# Side-chain substitutions in a minibinder against a bacterial mannose-6-phosphate isomerase domain

The target was a bacterial protein containing a type II mannose-6-phosphate isomerase C-terminal domain. Its site lay mainly on the face of a β-sheet, bordered by loops.

Target sequence: MYHFTEERPWGGFENLLEADTHKVKRLVVKPGQRLSYQLHRKRQEHWFIVSGNGIATIDDKEISIQQGDTLDVAIEQKHRIANTGDEDLIFIEVQIGTYFGEDDIERLSDDYQRA

Starting minibinder, 72 residues: QSLADMSPAEKARRSRELARSLLEQAERAEDDPRRQVILLAQAFVYAEIARIAGDPEYEAVFDRLYRVAERQ

Structure prediction before any mutation:
Amino acid sequence: MYHFTEERPWGGFENLLEADTHKVKRLVVKPGQRLSYQLHRKRQEHWFIVSGNGIATIDDKEISIQQGDTLDVAIEQKHRIANTGDEDLIFIEVQIGTYFGEDDIERLSDDYQRA
Amino acid sequence: QSLADMSPAEKARRSRELARSLLEQAERAEDDPRRQVILLAQAFVYAEIARIAGDPEYEAVFDRLYRVAERQ
């Protein structure tokens, strides 16, 4: 059972490390769920897949992911991760940049639009 | 041999050992914060794999990881 710093409709995350120019999170994506397709202008990201199976979409290119895979997300690069398996998809995300606020998130599509 | 090919017990132990090694490398990388954070993230990955695989000693590695992360 995972403790989340913040819950989301697709699962949640725990903040593991926070500093001025980088953050580290552990994210848990529930079976069949996915994050919004989004980009950021002030940070890059590095993803390390811990467990589970899914599909990452990077600038519209779909990449199958599994335990041990790593992916890099550049500033302004469109990205999403989806859990296509029947168990939790767990990954570590490193954010490197100058600003990590949620108002730097530009969502292109979102399964959980407000009602 | 990849972690995926190991027995659960071997995977658990190997993952714990990798996490410890990466953590020790991160402790020696204080002069390179960007490299240090990547090493810590990788150490968290393997500590988590060890926990999921049932390693009986995984907690000690997490305790060290959280202490090192708090100094950031």

All structures and binding outcomes here were computed, not measured. Each mutant was made from and compared with the template, the best design up to that point. Residues belong to the binder unless marked as the target's.

At the start, helix 2 lay across hydrophobic target residues including Phe48, Val50, Ile92 and Val94, while helix 3 met target Leu16 and Leu17.

## K11L

According to the structural model, K11L greatly decreased binding. Lys11, in helix 1, had only grazed target Gln67, and leucine made no lasting contact. Leucine cannot hydrogen-bond through its side chain, but so faint an original contact hardly explained the loss.

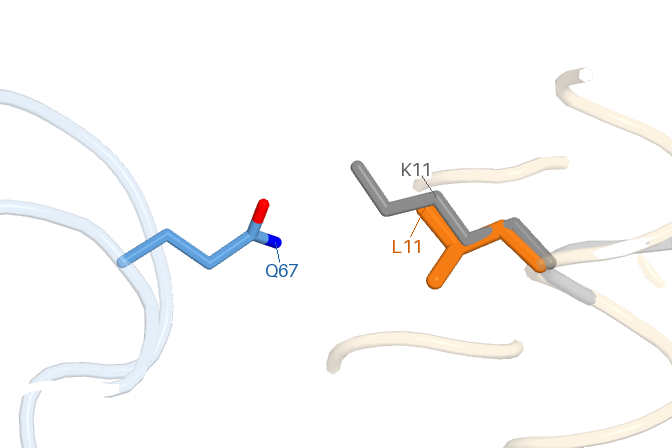
K11L near target Gln67, with the old side chain gray, the new one orange and target residues blue. These views use one predicted model apiece and draw its polar contacts as dashes; a bond that most other predictions lack is treated as absent in the text.

## I38A and E48K

The I38A/E48K mutant was predicted to be far looser than the template. In helix 2, alanine lost Ile38's packing against target His46, Phe48 and Val94. Glu48 had hydrogen-bonded to target Tyr2 and formed a salt bridge with target Arg26. Lysine, which would repel that arginine, instead met target His46 and Asp72 in a different pose. Either substitution could have been responsible.

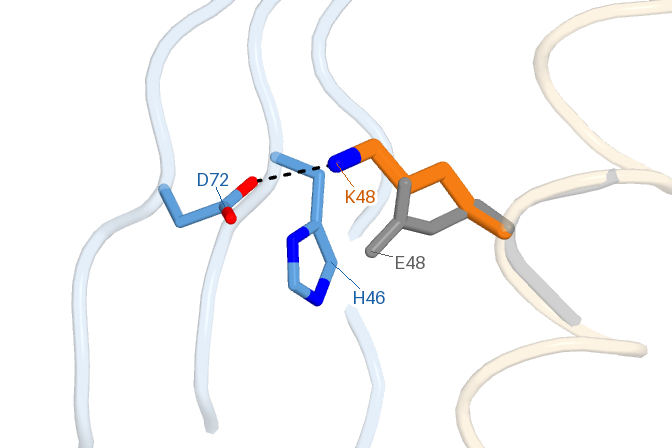
E48K with target His46 and Asp72, the old binder overlaid on the new pose.

## K11L, I38M and I52G

It would seem that K11L, I38M and I52G together left predicted affinity about where it was. Met38 kept isoleucine's partners, while Leu11 and Gly52, in helix 2, gave up marginal contacts. Leu3 gained target Gln67, and Glu48 lost target Tyr2 but settled against target Arg26. Something evidently offset the cost K11L had carried alone.

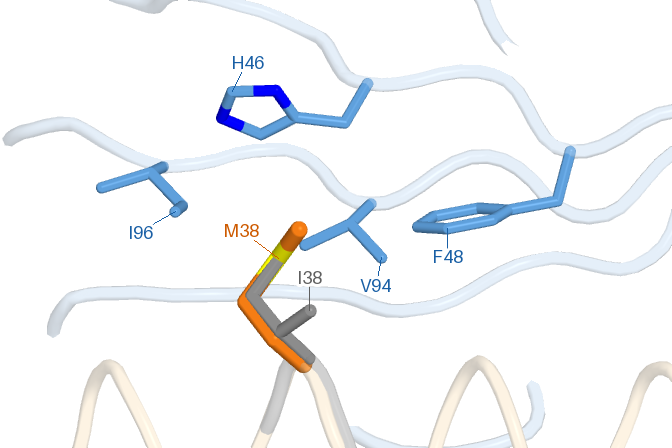
I38M with target His46, Phe48, Val94 and Ile96.

## I52V and D63E

With I52V and D63E, the modelled binder held the target much less firmly. Val52 rested on target Ser51, which isoleucine had only brushed, and position 63 in helix 3 made no stable contact either way. Helix 2 gained contact with target Leu17 and Val24 but lost some with target His46, Val94 and Ile96, suggesting an unfavorable shift.

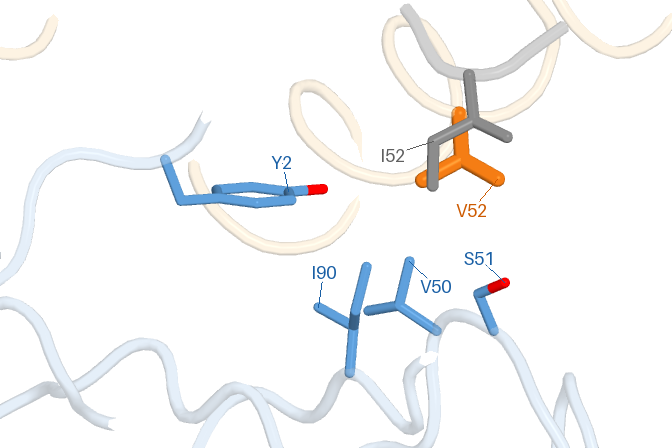
I52V with target Tyr2, Val50, Ser51 and Ile90.

## R34K, A41W and V45I

In the model, R34K, A41W and V45I, all in helix 2, sharply decreased binding, and no reliable pose emerged. Arg34 had lain against target Ile96, and Val45 against target Phe48, Val50 and Ile92. Ala41 had sat just above the sheet, where tryptophan may have been too bulky.

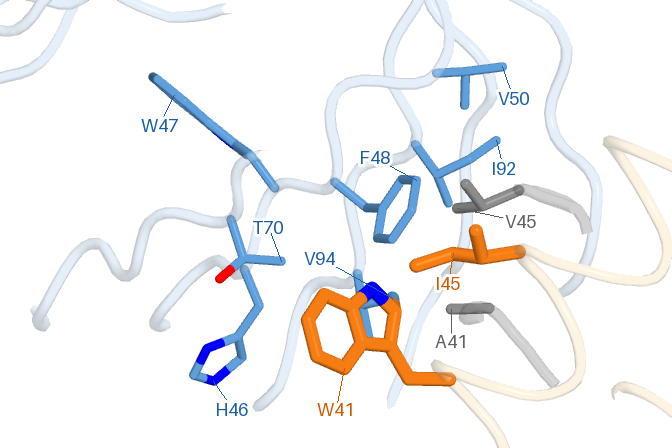
V45I and A41W with target Phe48, Val50, Ile92 and Val94.

## R34W

R34W was predicted to be on par with the template. Tryptophan kept arginine's contact with target Ile96 and added target Thr21, while Tyr66 reached target Glu14. However, Val37 lost target Val94 and Ile38 lost target His46, so gains and losses may have cancelled. Position 34 apparently needed no positive charge.

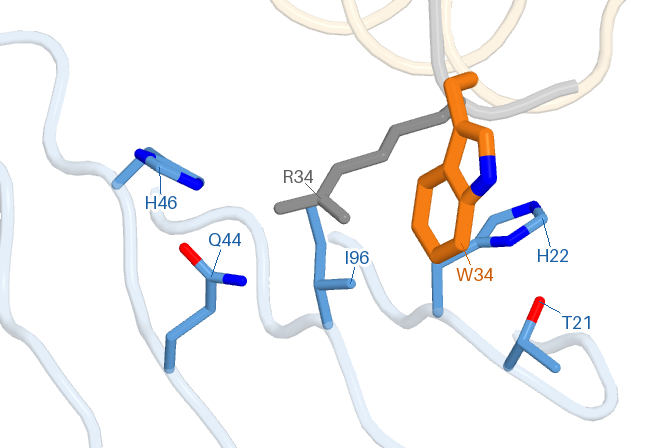
R34W with target Thr21, His22 and Ile96.

## K11N and A41N

K11N with A41N appeared to leave computed affinity far lower, with no dependable pose. Besides shortening the side chain near target Gln67, the pair put an amide where Ala41 had faced target Val24, Phe48, Ile92 and Val94. Burying a polar group among such residues is usually costly.

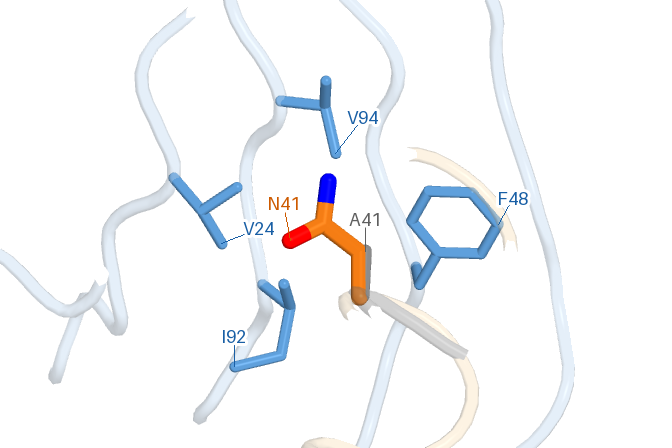
A41N overlaid on the earlier pose, with target Val24, Phe48, Ile92 and Val94.

## K11L, V37I and Q42K

With K11L, V37I and Q42K, the predicted hold was much weaker. In helix 2, Ile37 kept valine's contact with target His22 but traded target Val94 for target Leu17 and Val24. Lys42 lay against target Phe48, as glutamine had. Leu11 again found no partner, and Arg34 lost target Ile96. Since K11L alone had been costly, the other substitutions could not be judged.

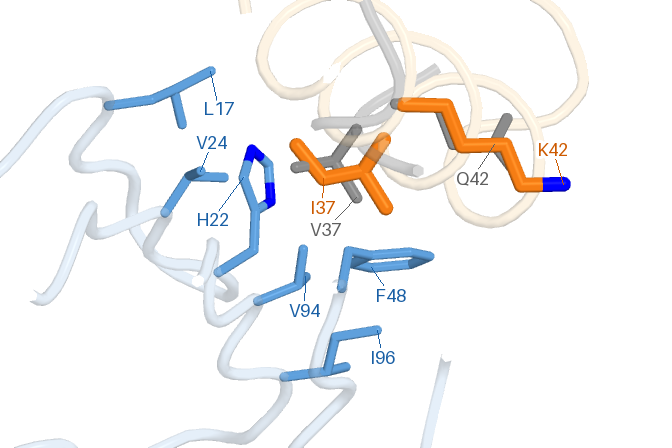
V37I and Q42K with target Leu17, His22, Val24, Phe48 and Val94.

## I52L

According to the model, I52L increased binding, and this mutant became the template. Both isomers only skimmed target Tyr2, Val50, Ser51 and Ile90, so contacts did not explain the gain. Leucine generally suits helices better than β-branched isoleucine, which may have contributed.

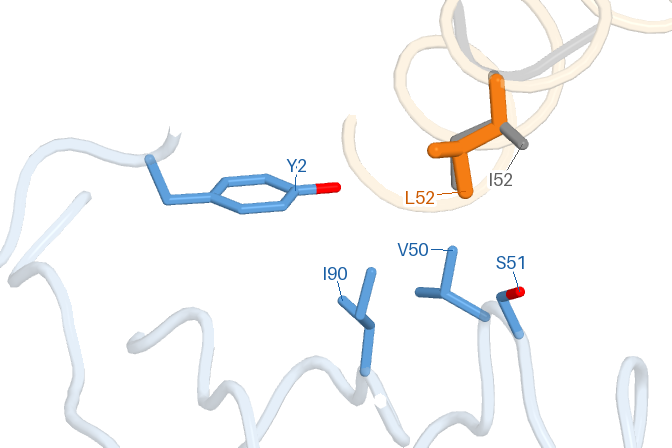
I52L with target Tyr2, Val50, Ser51 and Ile90.

## I38M and E48D

The I38M/E48D mutant was predicted to be tighter, and both substitutions were carried forward. In the template, Ile38 had leaned only on target Val94, whereas flexible methionine also reached target His46 and Phe48. The shorter Asp48 gave up target Tyr2 and Val50 but nestled against target Arg26, keeping the salt bridge. Broader packing and a preserved charge pair plausibly helped, though their shares were unknown.

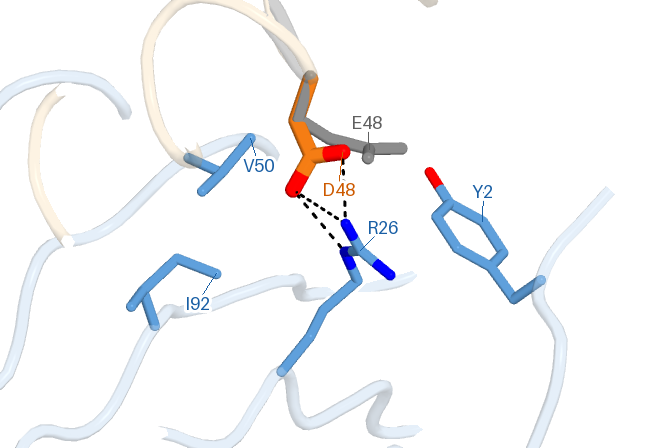
E48D with target Tyr2, Arg26, Val50 and Ile92.

## K11D, I49L and L52A

It would seem that K11D, I49L and L52A left modelled affinity much lower. Lys11 had by then been hydrogen-bonding to target Gln67, and the short aspartate lost that bond. Leu49, in helix 2, only brushed the same glutamine, against which isoleucine had packed, and Ala52 lost leucine's light contacts. This edge of the interface probably loosened.

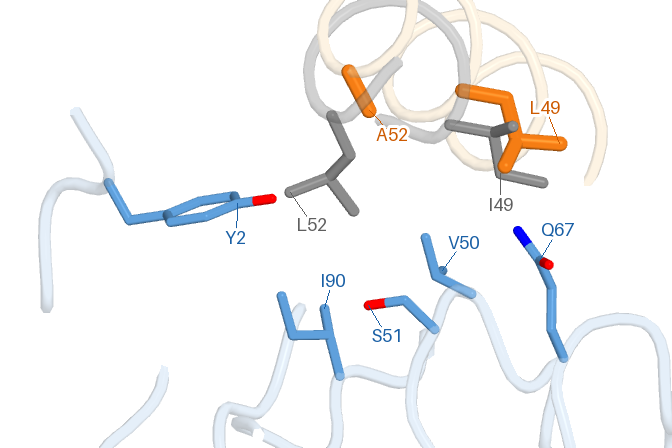
I49L and L52A with target Val50, Ser51, Gln67 and Ile90.

## M38R, F44L and D48Q

With M38R, F44L and D48Q, the computed hold was far weaker and the pose uncertain. These helix 2 substitutions put a charge in methionine's largely hydrophobic niche, shrank the side chain covering target Leu16, and removed the acid paired with target Arg26. Any of them could have hurt.

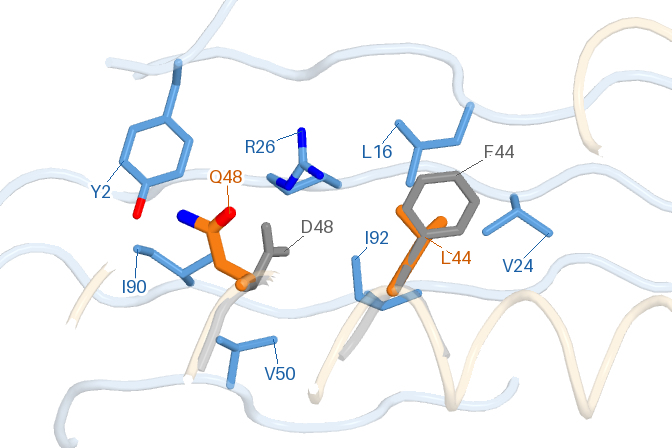
D48Q and F44L overlaid on the earlier pose, with target Leu16, Arg26 and Ile92.

## R34I, V45A and F62L

The model indicated that R34I, V45A and F62L together increased binding, making this the template. Ile34 kept arginine's contact with target Ile96, now as a hydrophobic pair. Ala45 only grazed valine's former partners, and position 62 in helix 3 remained marginal to target Arg26. Meanwhile Phe44 gained target Ile92, Asp48 target Val50, and Lys11 packing against target Gln67. A smaller residue 45 may have let the helix settle, but no mutant isolated it.

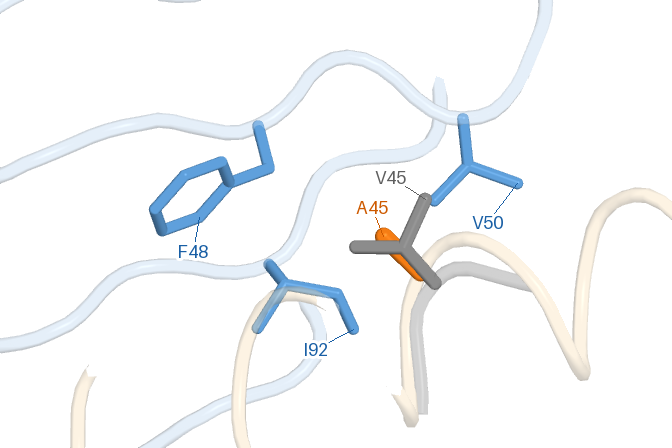
V45A with target Phe48, Val50 and Ile92.

## L3W, Y66R and Q72E

The L3W/Y66R/Q72E mutant was predicted to be looser. Tyr66, in helix 3, had hydrogen-bonded to target Glu14 and Arg26 and covered target Leu16. Arginine offered only a salt bridge to target Glu14, probably a poor exchange. At the chain ends, Trp3 lost leucine's faint contacts and Glu72 stayed on target Leu17. Lys11 also stopped packing against target Gln67.

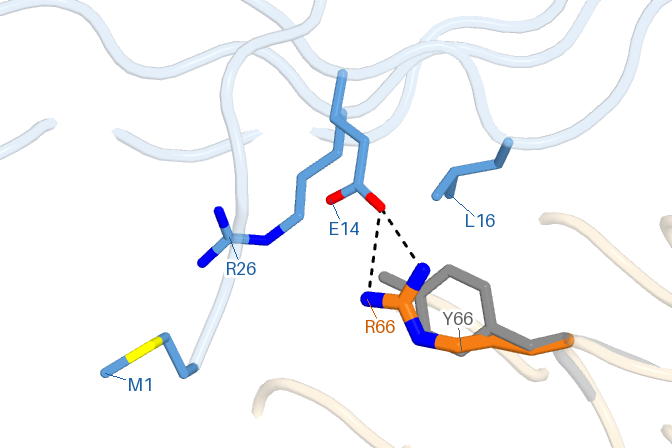
Y66R with target Glu14, Leu16 and Arg26.

## M38L, Y66L and A69S

M38L, Y66L and A69S appeared to leave predicted affinity far lower. Leu38 traded target Phe48 for target Ile96. Leu66 lacked tyrosine's hydrogen bonds and scarcely reached target Leu16. Ser69, in helix 3, stayed on target Leu17, but Gln72 left it, and Val37 lost target Val94. Ala45's closer packing evidently did not compensate.

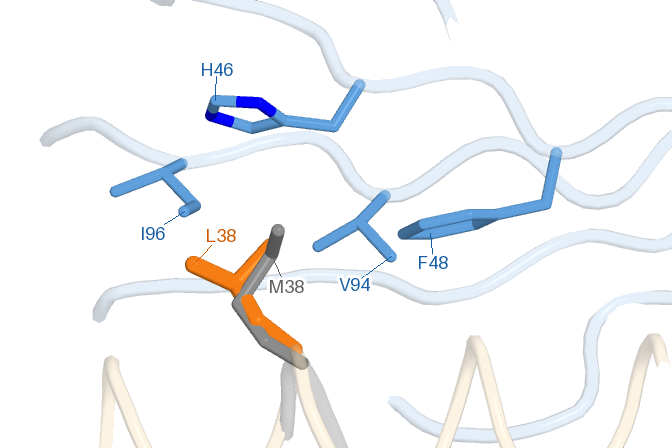
M38L with target His46, Phe48, Val94 and Ile96.

## A41V and Q42I

With A41V and Q42I, the modelled binder held the target far less firmly, and its placement was unresolved. Both original residues had rested on target Phe48. Adjacent β-branched side chains may have crowded that ring or strained helix 2.

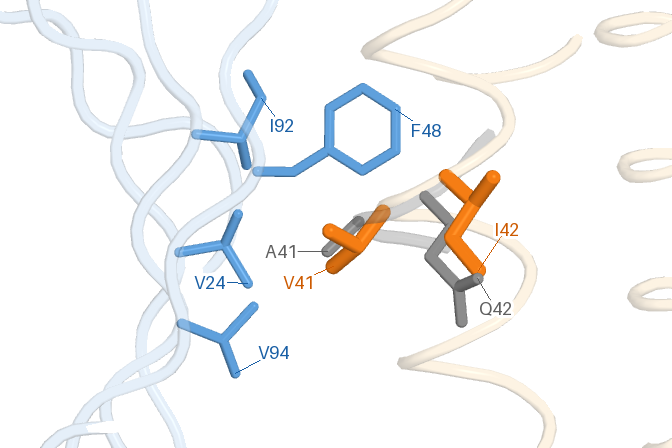
A41V and Q42I with target Val24, Phe48, Ile92 and Val94.

## A45P

According to the structural model, A45P greatly decreased binding. Alanine had hovered over target Phe48, Val50 and Ile92, whereas proline pressed against target Ile49, Val50 and Gly68. New contacts formed elsewhere, but Lys11 lost packing with target Gln67, and Val37 with target Leu17 and Val94. Lacking a backbone NH, proline probably distorted helix 2.

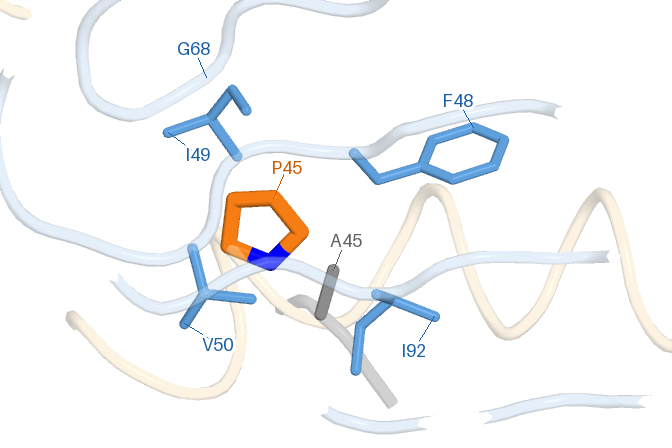
A45P with target Phe48, Ile49, Val50, Gly68 and Ile92.

## What the target wants from a binder

The best design carried R34I, I38M, V45A, E48D, I52L and F62L. It was predicted to bind far better than the starting design, with a confidently modelled interface.

Final sequence: QSLADMSPAEKARRSRELARSLLEQAERAEDDPIRQVMLLAQAFAYADIARLAGDPEYEAVLDRLYRVAERQ

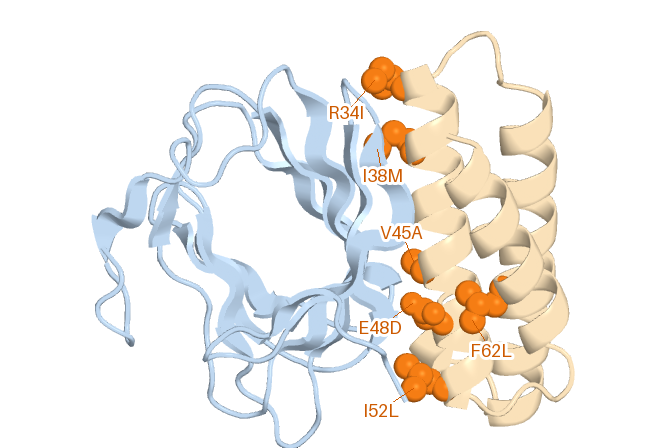
The final complex, with the target pale blue, the binder pale orange and side chains differing from the start as orange spheres.

The predictions favored an unbroken helix 2 with hydrophobic side chains against the sheet: Ile34 on target Ile96, Val37 and Met38 around target Val94, and Phe44 on target Leu16 and Ile92. Near target Phe48, they favored small residues at 41 and 45 alongside Gln42. Leucine was preferred to isoleucine at 52.

Around this core, they favored an acid at 48 facing target Arg26, Lys11 and Ile49 beside target Gln67, and Tyr66, whose ring and hydroxyl served both nonpolar and polar partners. Ala69 and Gln72 covered target Leu17.

The predictions argued against proline at 45 and, less firmly because these substitutions came in combinations, against enlarging Ala41, shrinking or charging residue 38, removing the acid at 48, or replacing Tyr66.